# Fitting a nanobody to a helical face of a PIN domain

A surface that mixes hydrophobic side chains with lysines and arginines poses a double problem: a binder must cover the greasy groups without stranding the charges away from water or a partner. The target here, a PIN domain-containing protein from Bacteroidota, presents such a surface on its helices and adjoining loops. Every structure and outcome below comes from computation, not experiment.

Target sequence: MNHYFLDTNILVDFLANREPFGKFAMQILNKSLQKEWILWTSDNSILTSYYILSKEIGGSESRSKISRIIKFLEIQPTIKDHIQQALASDFKDLEDGVQHFCAASIEGIQGIITRNKKEFGLSQIPVFEPWELI

Starting nanobody: QVQLQESGGGLVQPGGSLRLSCAASGFTSNDFIMSWVRQAPGEGREWVSSIVTITDSRYYADSVKGRFTIARDNVKNTLYLLMDSLKSDDTAVYYCARLDEDSREVSWGQGTQVTVSS

In silico complex, binder last:
Amino acid sequence: MNHYFLDTNILVDFLANREPFGKFAMQILNKSLQKEWILWTSDNSILTSYYILSKEIGGSESRSKISRIIKFLEIQPTIKDHIQQALASDFKDLEDGVQHFCAASIEGIQGIITRNKKEFGLSQIPVFEPWELI
Amino acid sequence: QVQLQESGGGLVQPGGSLRLSCAASGFTSNDFIMSWVRQAPGEGREWVSSIVTITDSRYYADSVKGRFTIARDNVKNTLYLLMDSLKSDDTAVYYCARLDEDSREVSWGQGTQVTVSS
Repeated sequence: MNHYFLDTNILVDFLANREPFGKFAMQILNKSLQKEWILWTSDNSILTSYYILSKEIGGSESRSKISRIIKFLEIQPTIKDHIQQALASDFKDLEDGVQHFCAASIEGIQGIITRNKKEFGLSQIPVFEPWELI
Repeated sequence: QVQLQESGGGLVQPGGSLRLSCAASGFTSNDFIMSWVRQAPGEGREWVSSIVTITDSRYYADSVKGRFTIARDNVKNTLYLLMDSLKSDDTAVYYCARLDEDSREVSWGQGTQVTVSS
């Protein structure tokens, strides 16, 4: 069973149907829907996705879409240790650092899926663009 | 359990057109993703097109974009694939698939043969 962590942008690509990325995000999520993969994200990533999506399609629709998709995701809570590791690291974007350390704390995690592979250059776990896995 | 039956396949010449249908029968499903997938002789299954119900979005593989159109008739509970400008590379058995949101089970049809030959 493959376990991957979704960067916020993958979730937003799917829910906002962002071209040309939406089809890859759909195919990634479909692996979880078919119980082939276990997909993870963080509590912070869900809230960021809601914030971004609300600006595009409004808060009510965003809440509805997230409620439908969240049952296909595992959520790793962000804890103090993840934040401390990110603050002590060389990650330039603190949020990316927190996502990385949150992802790295998941037992059996095989990598992070993101459109921003270079932003995770310091990652200690594998990093994939969506189209590398589909 | 939902049962899916494809139809509309056949032999056509390059440049021709076909319309595939996938009729669903049995109990109502809460579809999340509805797809067409094809398999050419000696090859694995290749994703062709999907409708995602939550976003009302339609997606196409690069190899078919601009030539194929996916559509759904909710009254007839039927999924369609309109295929235009057919090429020999489109020769395959075409399967429809429907993913139920609640059970997370995928239902597959038995397939319909499309052959594009001069």

The starting nanobody is the first working design. Its CDR1 and CDR2 loops cover target F14 and M26, CDR1 also meets target L33 and F72, and CDR3 reaches the target's basic K35, R68 and K71. All changes are to the binder.

## 1. Positions 54 and 101

The variant changes I to Q at position 54 and E to Y at position 101. Binder I54, in CDR2, rests against target F14, K65 and R68, while E101, in CDR3, forms salt bridges with target R68 and K71. The modelled interaction gets much weaker. No reliable pose emerges, and lost hydrophobic contact, lost charge pairing or both could be responsible.

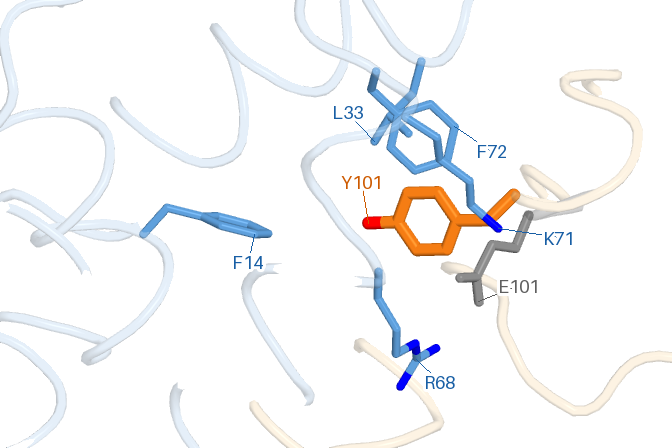
E to Y at position 101, overlaid on the earlier pose near target R68, K71 and F72, with the old side chain gray, the new orange and target residues blue. The close-ups each come from a single predicted structure, whose polar contacts are dashed; the text follows the consensus of the predictions, so the two can differ.

## 2. Positions 54 and 99

Here I to D at position 54, beside target F14, accompanies L to F at position 99, a CDR3 residue touching target L33. The pair is predicted to destabilize the complex. Binder D54 gains a salt bridge to target R68 but leaves F14 and K65, while binder F99 adds target F72. The new ion pair may not repay the lost hydrophobic cover.

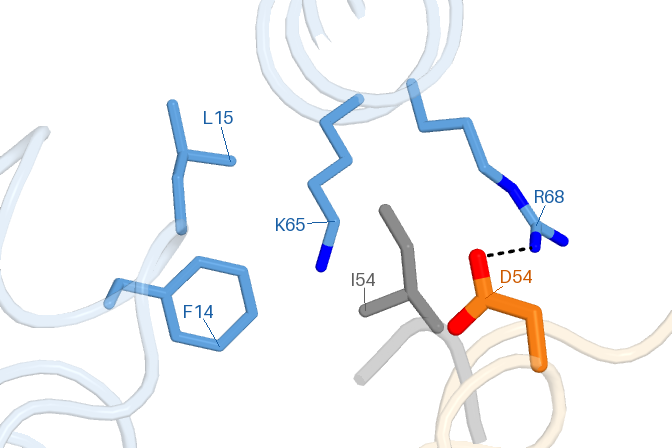
I to D at position 54, with target F14, L15, K65 and R68.

## 3. Positions 55 and 104

The changes are T to V at position 55 and R to T at position 104. Binder T55 touches target L15; R104, in CDR3, lies against target K35 and F72 and hydrogen-bonds to the S32 backbone. The modelled interaction gets weaker. Valine keeps its contact, but the new threonine only grazes K35, and binder E101 loses its bridge to target K71. Losing arginine's reach is the likelier cause.

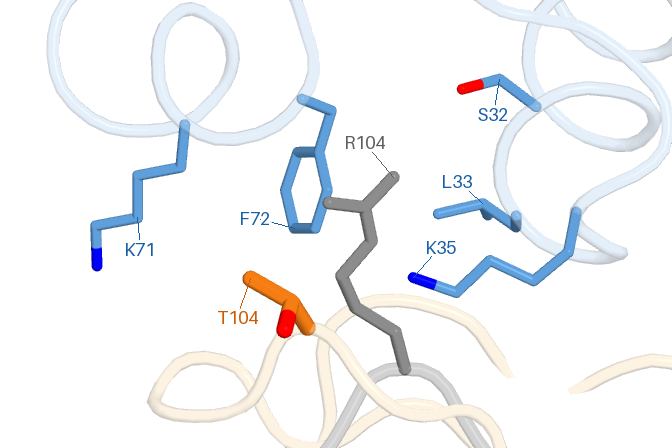
R to T at position 104, with target S32, K35 and F72.

## 4. Position 59

This variant changes Y to S at position 59, where the CDR2 tyrosine hydrogen-bonds to target N17 and covers G22, K23 and M26. The change is predicted to destabilize the complex. Serine scarcely reaches K23, and framework W47 loses target M26. Evidently a hydroxyl alone is insufficient, probably because the ring both positions it and covers the helix.

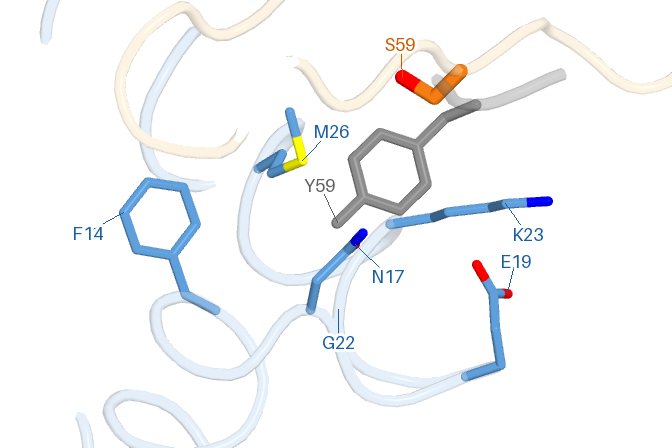
Y to S at position 59, with target N17, G22, K23 and M26.

## 5. Positions 59 and 103

Y to L at position 59 comes with S to G at position 103. The tyrosine sits between target N17 and M26, and the CDR3 serine makes a backbone hydrogen bond with target K35. In the model the interaction becomes far weaker, with no dependable pose. Leucine cannot supply tyrosine's hydrogen bond and glycine may loosen CDR3, but their effects are not separated.

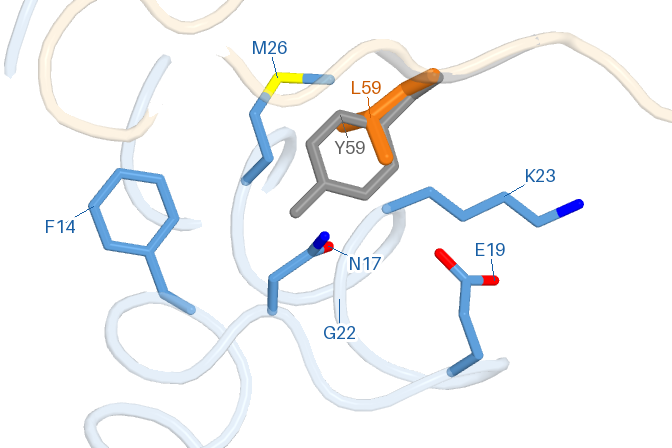
Y to L at position 59, overlaid on the earlier pose near target N17, K23 and M26.

## 6. Positions 33 and 54

The variant combines I to L at position 33, in CDR1, with I to F at position 54. The first isoleucine touches target M26 and N30, the second target F14, K65 and R68. The modelled interaction gets stronger, and both changes enter the working design. Binder F54 keeps those three partners and adds target I69, while binder L33 retains only M26. Nearby, binder F32 gains target L29 and I69. Fuller hydrophobic packing plausibly explains the gain, though neither change is tested alone.

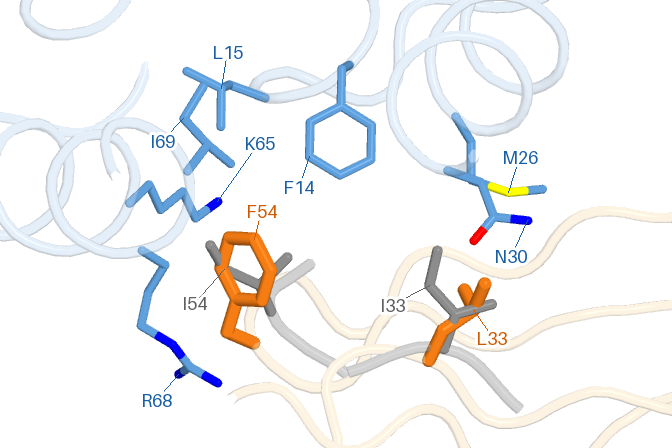
I to F at position 54 and I to L at position 33, with target F14, M26, N30 and I69.

## 7. Positions 32 and 104

F to W at position 32 is paired with R to F at position 104. Binder F32, in CDR1, sits among target F14, L29, L33, I69 and F72; R104 now hydrogen-bonds to the target backbone at S32 and L33. The pair is predicted to destabilize the complex greatly, and no convincing pose results. Tryptophan may crowd the cluster, and phenylalanine cannot make arginine's hydrogen bonds.

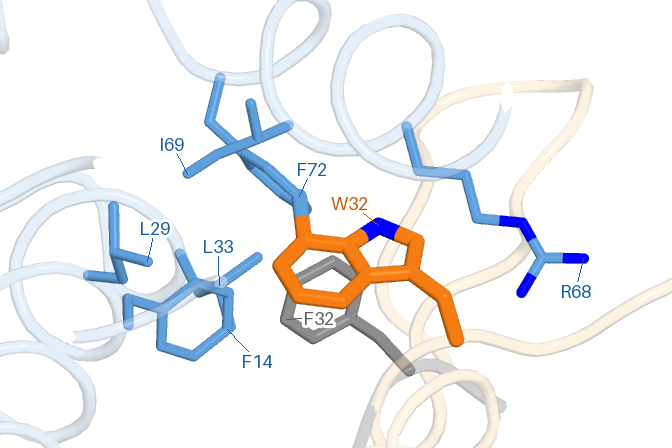
F to W at position 32, with target F14, L29, L33, I69 and F72.

## 8. Position 32

F to L at position 32 alters the same hydrophobic cluster on its own. The modelled interaction gets much weaker. Leucine keeps target F72 but trades F14, L29, L33 and I69 for R68 and K71, and CDR2 loses packing against target N17. The smaller side chain seems unable to span the cluster as the ring does in this pose.

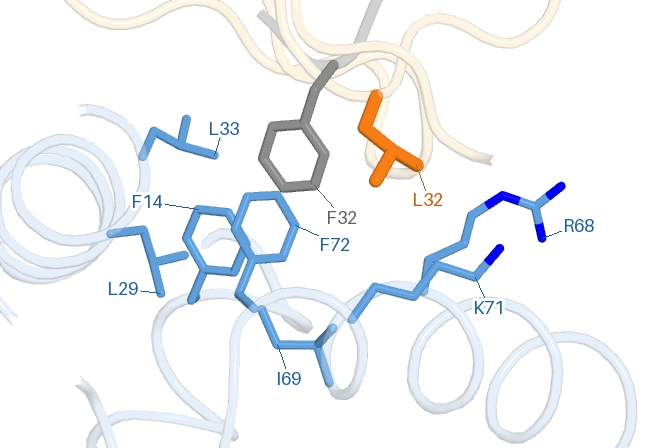
F to L at position 32, with target F14, I69, K71 and F72.

## 9. Positions 101 and 104

E to D at position 101 and R to K at position 104 both preserve charge. The glutamate pairs with target R68 and K71, and the arginine engages the target backbone. A large destabilization of the complex is predicted, with no trustworthy pose. Geometry probably matters beyond charge: aspartate is one carbon shorter, and lysine lacks arginine's flat array of hydrogen-bond donors.

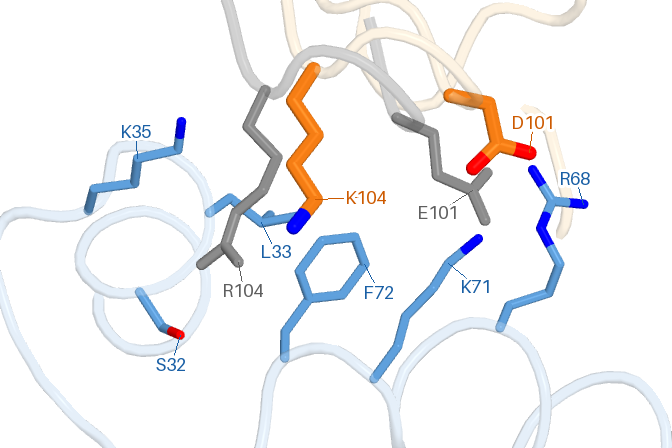
R to K at position 104 and E to D at position 101, overlaid on the earlier pose near target S32, R68 and K71.

## 10. Position 104

R to F at position 104 now appears alone, replacing the arginine that lies along target K35 and F72. The modelled interaction is much weaker, and the binder's placement becomes uncertain. This change could therefore account for variant 7 without the tryptophan. A ring apparently cannot substitute for hydrogen bonds to the target backbone.

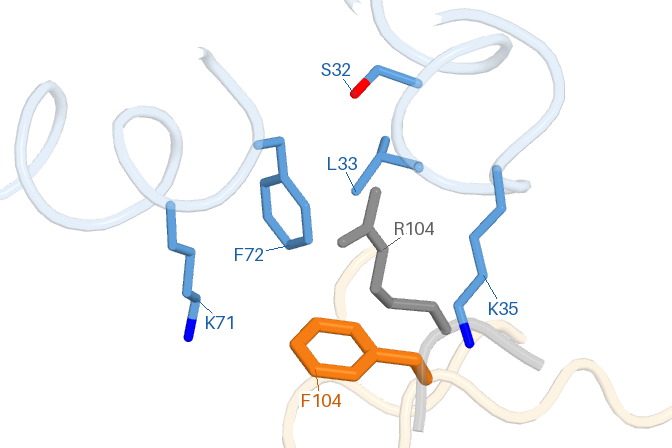
R to F at position 104, overlaid on the earlier pose near target S32, L33, K35 and F72.

## 11. Positions 54 and 59

F to L at position 54 and Y to T at position 59 replace two CDR2 rings, which reach target I69 and N17 respectively. Together they are predicted to destabilize the complex severely. Leucine loses I69, threonine touches only target K23, and binder F32 leaves target F14 and L33. Shrinking both side chains seems to disturb packing beyond their own positions.

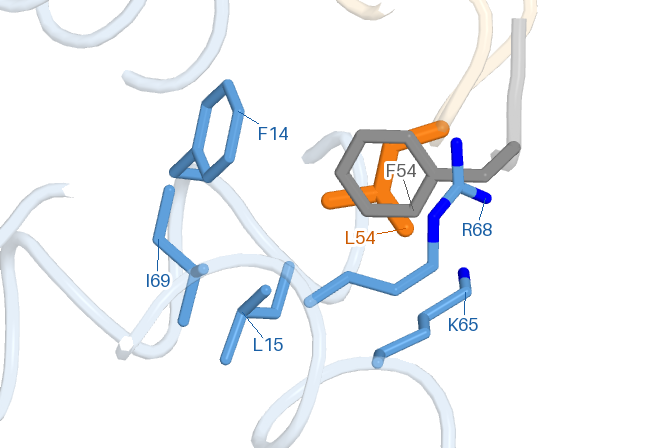
F to L at position 54, with target F14, K65, R68 and I69.

## 12. Position 104

R to Y at position 104 puts a phenol where arginine hydrogen-bonds to target S32 and L33. The modelled interaction gets far weaker, and no pose is well defined. Threonine, lysine, phenylalanine and tyrosine all accompany losses here, which suggests a need for arginine's combination of length and multiple donors.

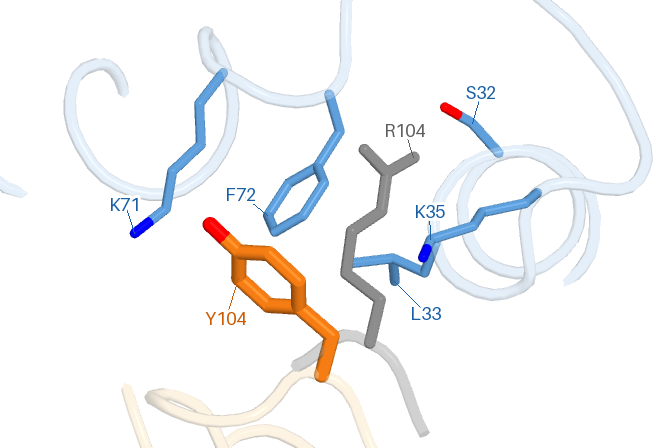
R to Y at position 104, overlaid on the earlier pose near target S32, L33, K35 and F72.

## 13. Positions 32 and 54

F to Y at position 32 and F to W at position 54 enlarge two rings that share target F14 and I69. The modelled interaction stays about the same, and neither change is kept. The pose shifts, however: binder Y32 has no stable contact, W54 adds target L15, and binder D31 pairs with target R68. New contacts may offset the lost ones, so this is no evidence that tyrosine fits the original cluster.

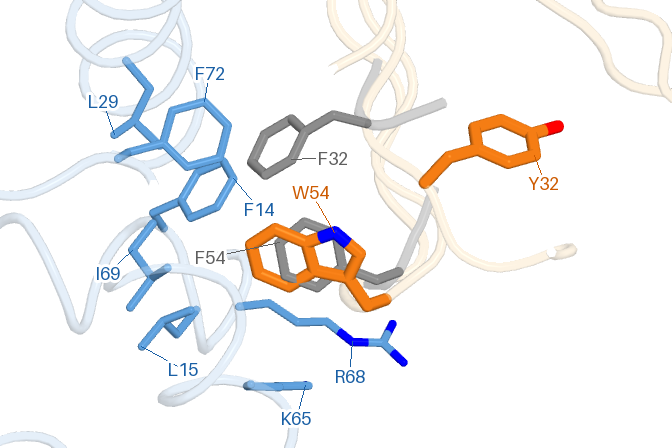
F to W at position 54 and F to Y at position 32, with target F14, L15, I69 and F72.

## 14. Position 99

L to V at position 99 shortens the CDR3 side chain resting on target L33. The change is predicted to stabilize the complex and joins the working design. Valine keeps that contact, and binder L33 regains target N30. A compact, branched side chain may let the loops settle better, although the contacts explain little of the gain.

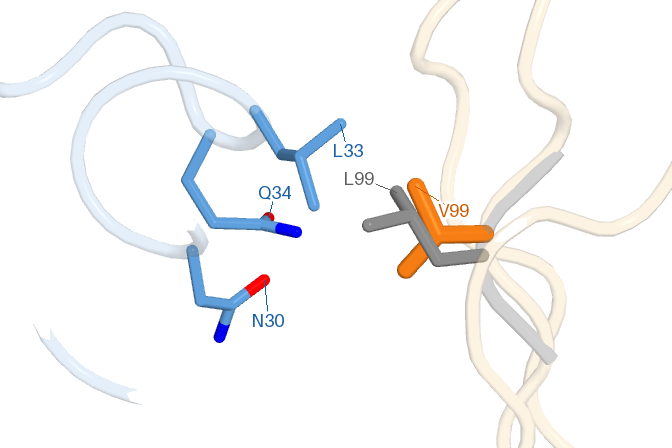
L to V at position 99, with target N30, L33 and Q34.

## 15. Positions 54 and 59

F to E at position 54 and Y to D at position 59 place acids where one ring touches target K65 and R68 and the other target K23. The modelled interaction weakens sharply, leaving no credible pose. The rings also cover target F14 and M26, and nearby positive charges probably cannot compensate for burying carboxylates there.

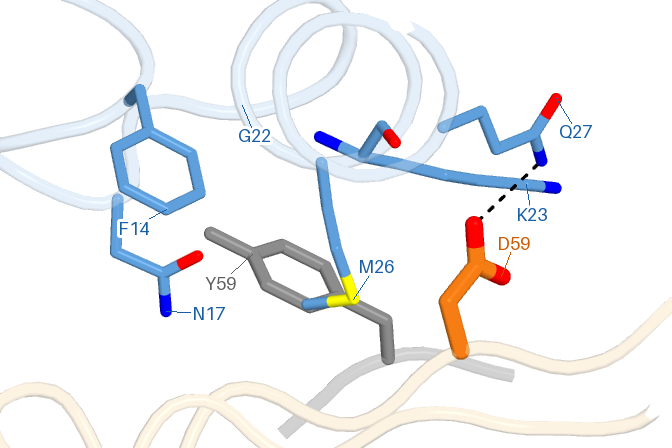
Y to D at position 59, with target N17, K23 and M26.

## 16. Positions 57 and 106

The changes are S to G at position 57, in CDR2, and V to T at position 106, in CDR3. The serine touches target N17, and the valine grazes target Q34. The modelled interaction gets stronger, so both are carried forward. Binder T106 hydrogen-bonds to Q34. Glycine hardly meets N17, but binder T55 gains a backbone hydrogen bond to it and regains target L15. The added hydroxyl, a more pliable CDR2 or both may be responsible.

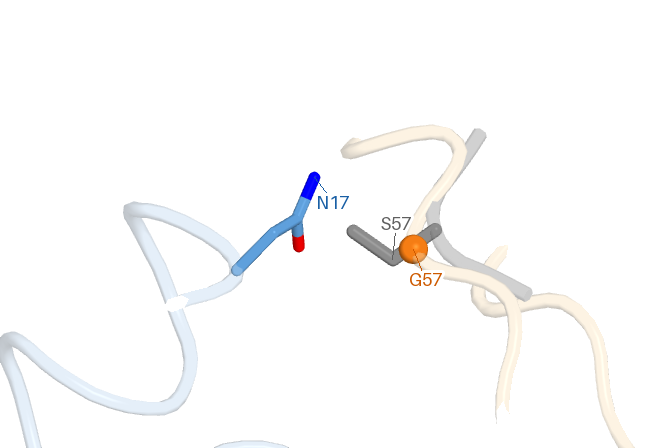
S to G at position 57, with target N17.

## 17. Positions 54 and 99

F to I at position 54 comes with V to N at position 99. The ring touches target F14, K65, R68 and I69, and the valine target L33. The pair is predicted to destabilize the complex. Isoleucine loses F14 and I69, and binder F32 also loses I69. Asparagine still meets target L33, so thinner packing and an amide against a hydrocarbon may both contribute.

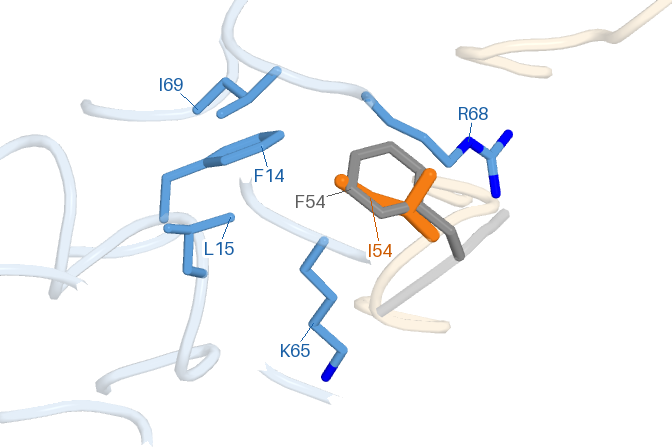
F to I at position 54, with target F14, K65, R68 and I69.

## What this surface asks of a binder

Variant 16 is the best design, with a modelled interaction far stronger than the starting one. Its new residues are L33, F54, G57, V99 and T106.

Final nanobody: QVQLQESGGGLVQPGGSLRLSCAASGFTSNDFLMSWVRQAPGEGREWVSSIVTFTDGRYYADSVKGRFTIARDNVKNTLYLLMDSLKSDDTAVYYCARVDEDSRETSWGQGTQVTVSS

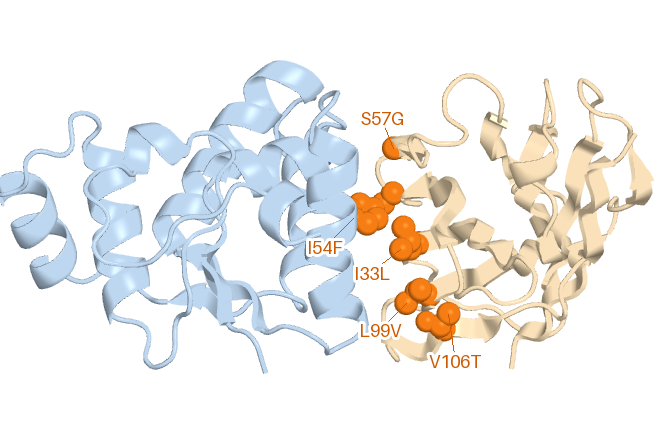
The final complex, with the target pale blue, the binder pale orange and side chains that differ from the start as orange spheres.

The predictions favor an aromatic center, with binder F32 and F54 together covering target F14, L33, I69 and F72, and binder Y59 covering target M26 while hydrogen-bonding to N17. A small hydrophobic side chain suits binder position 99.

Around this center, they favor precisely placed polar groups: binder E101 for target R68 and K71, and binder R104 for the target backbone, which it meets at K71 in the final model. Binder G57 and T106 are supported as a pair, and binder L33 only alongside F54.

The predictions argue against shrinking the three rings, exchanging hydrophobic contacts for acids merely because the target is basic nearby, and replacing binder R104.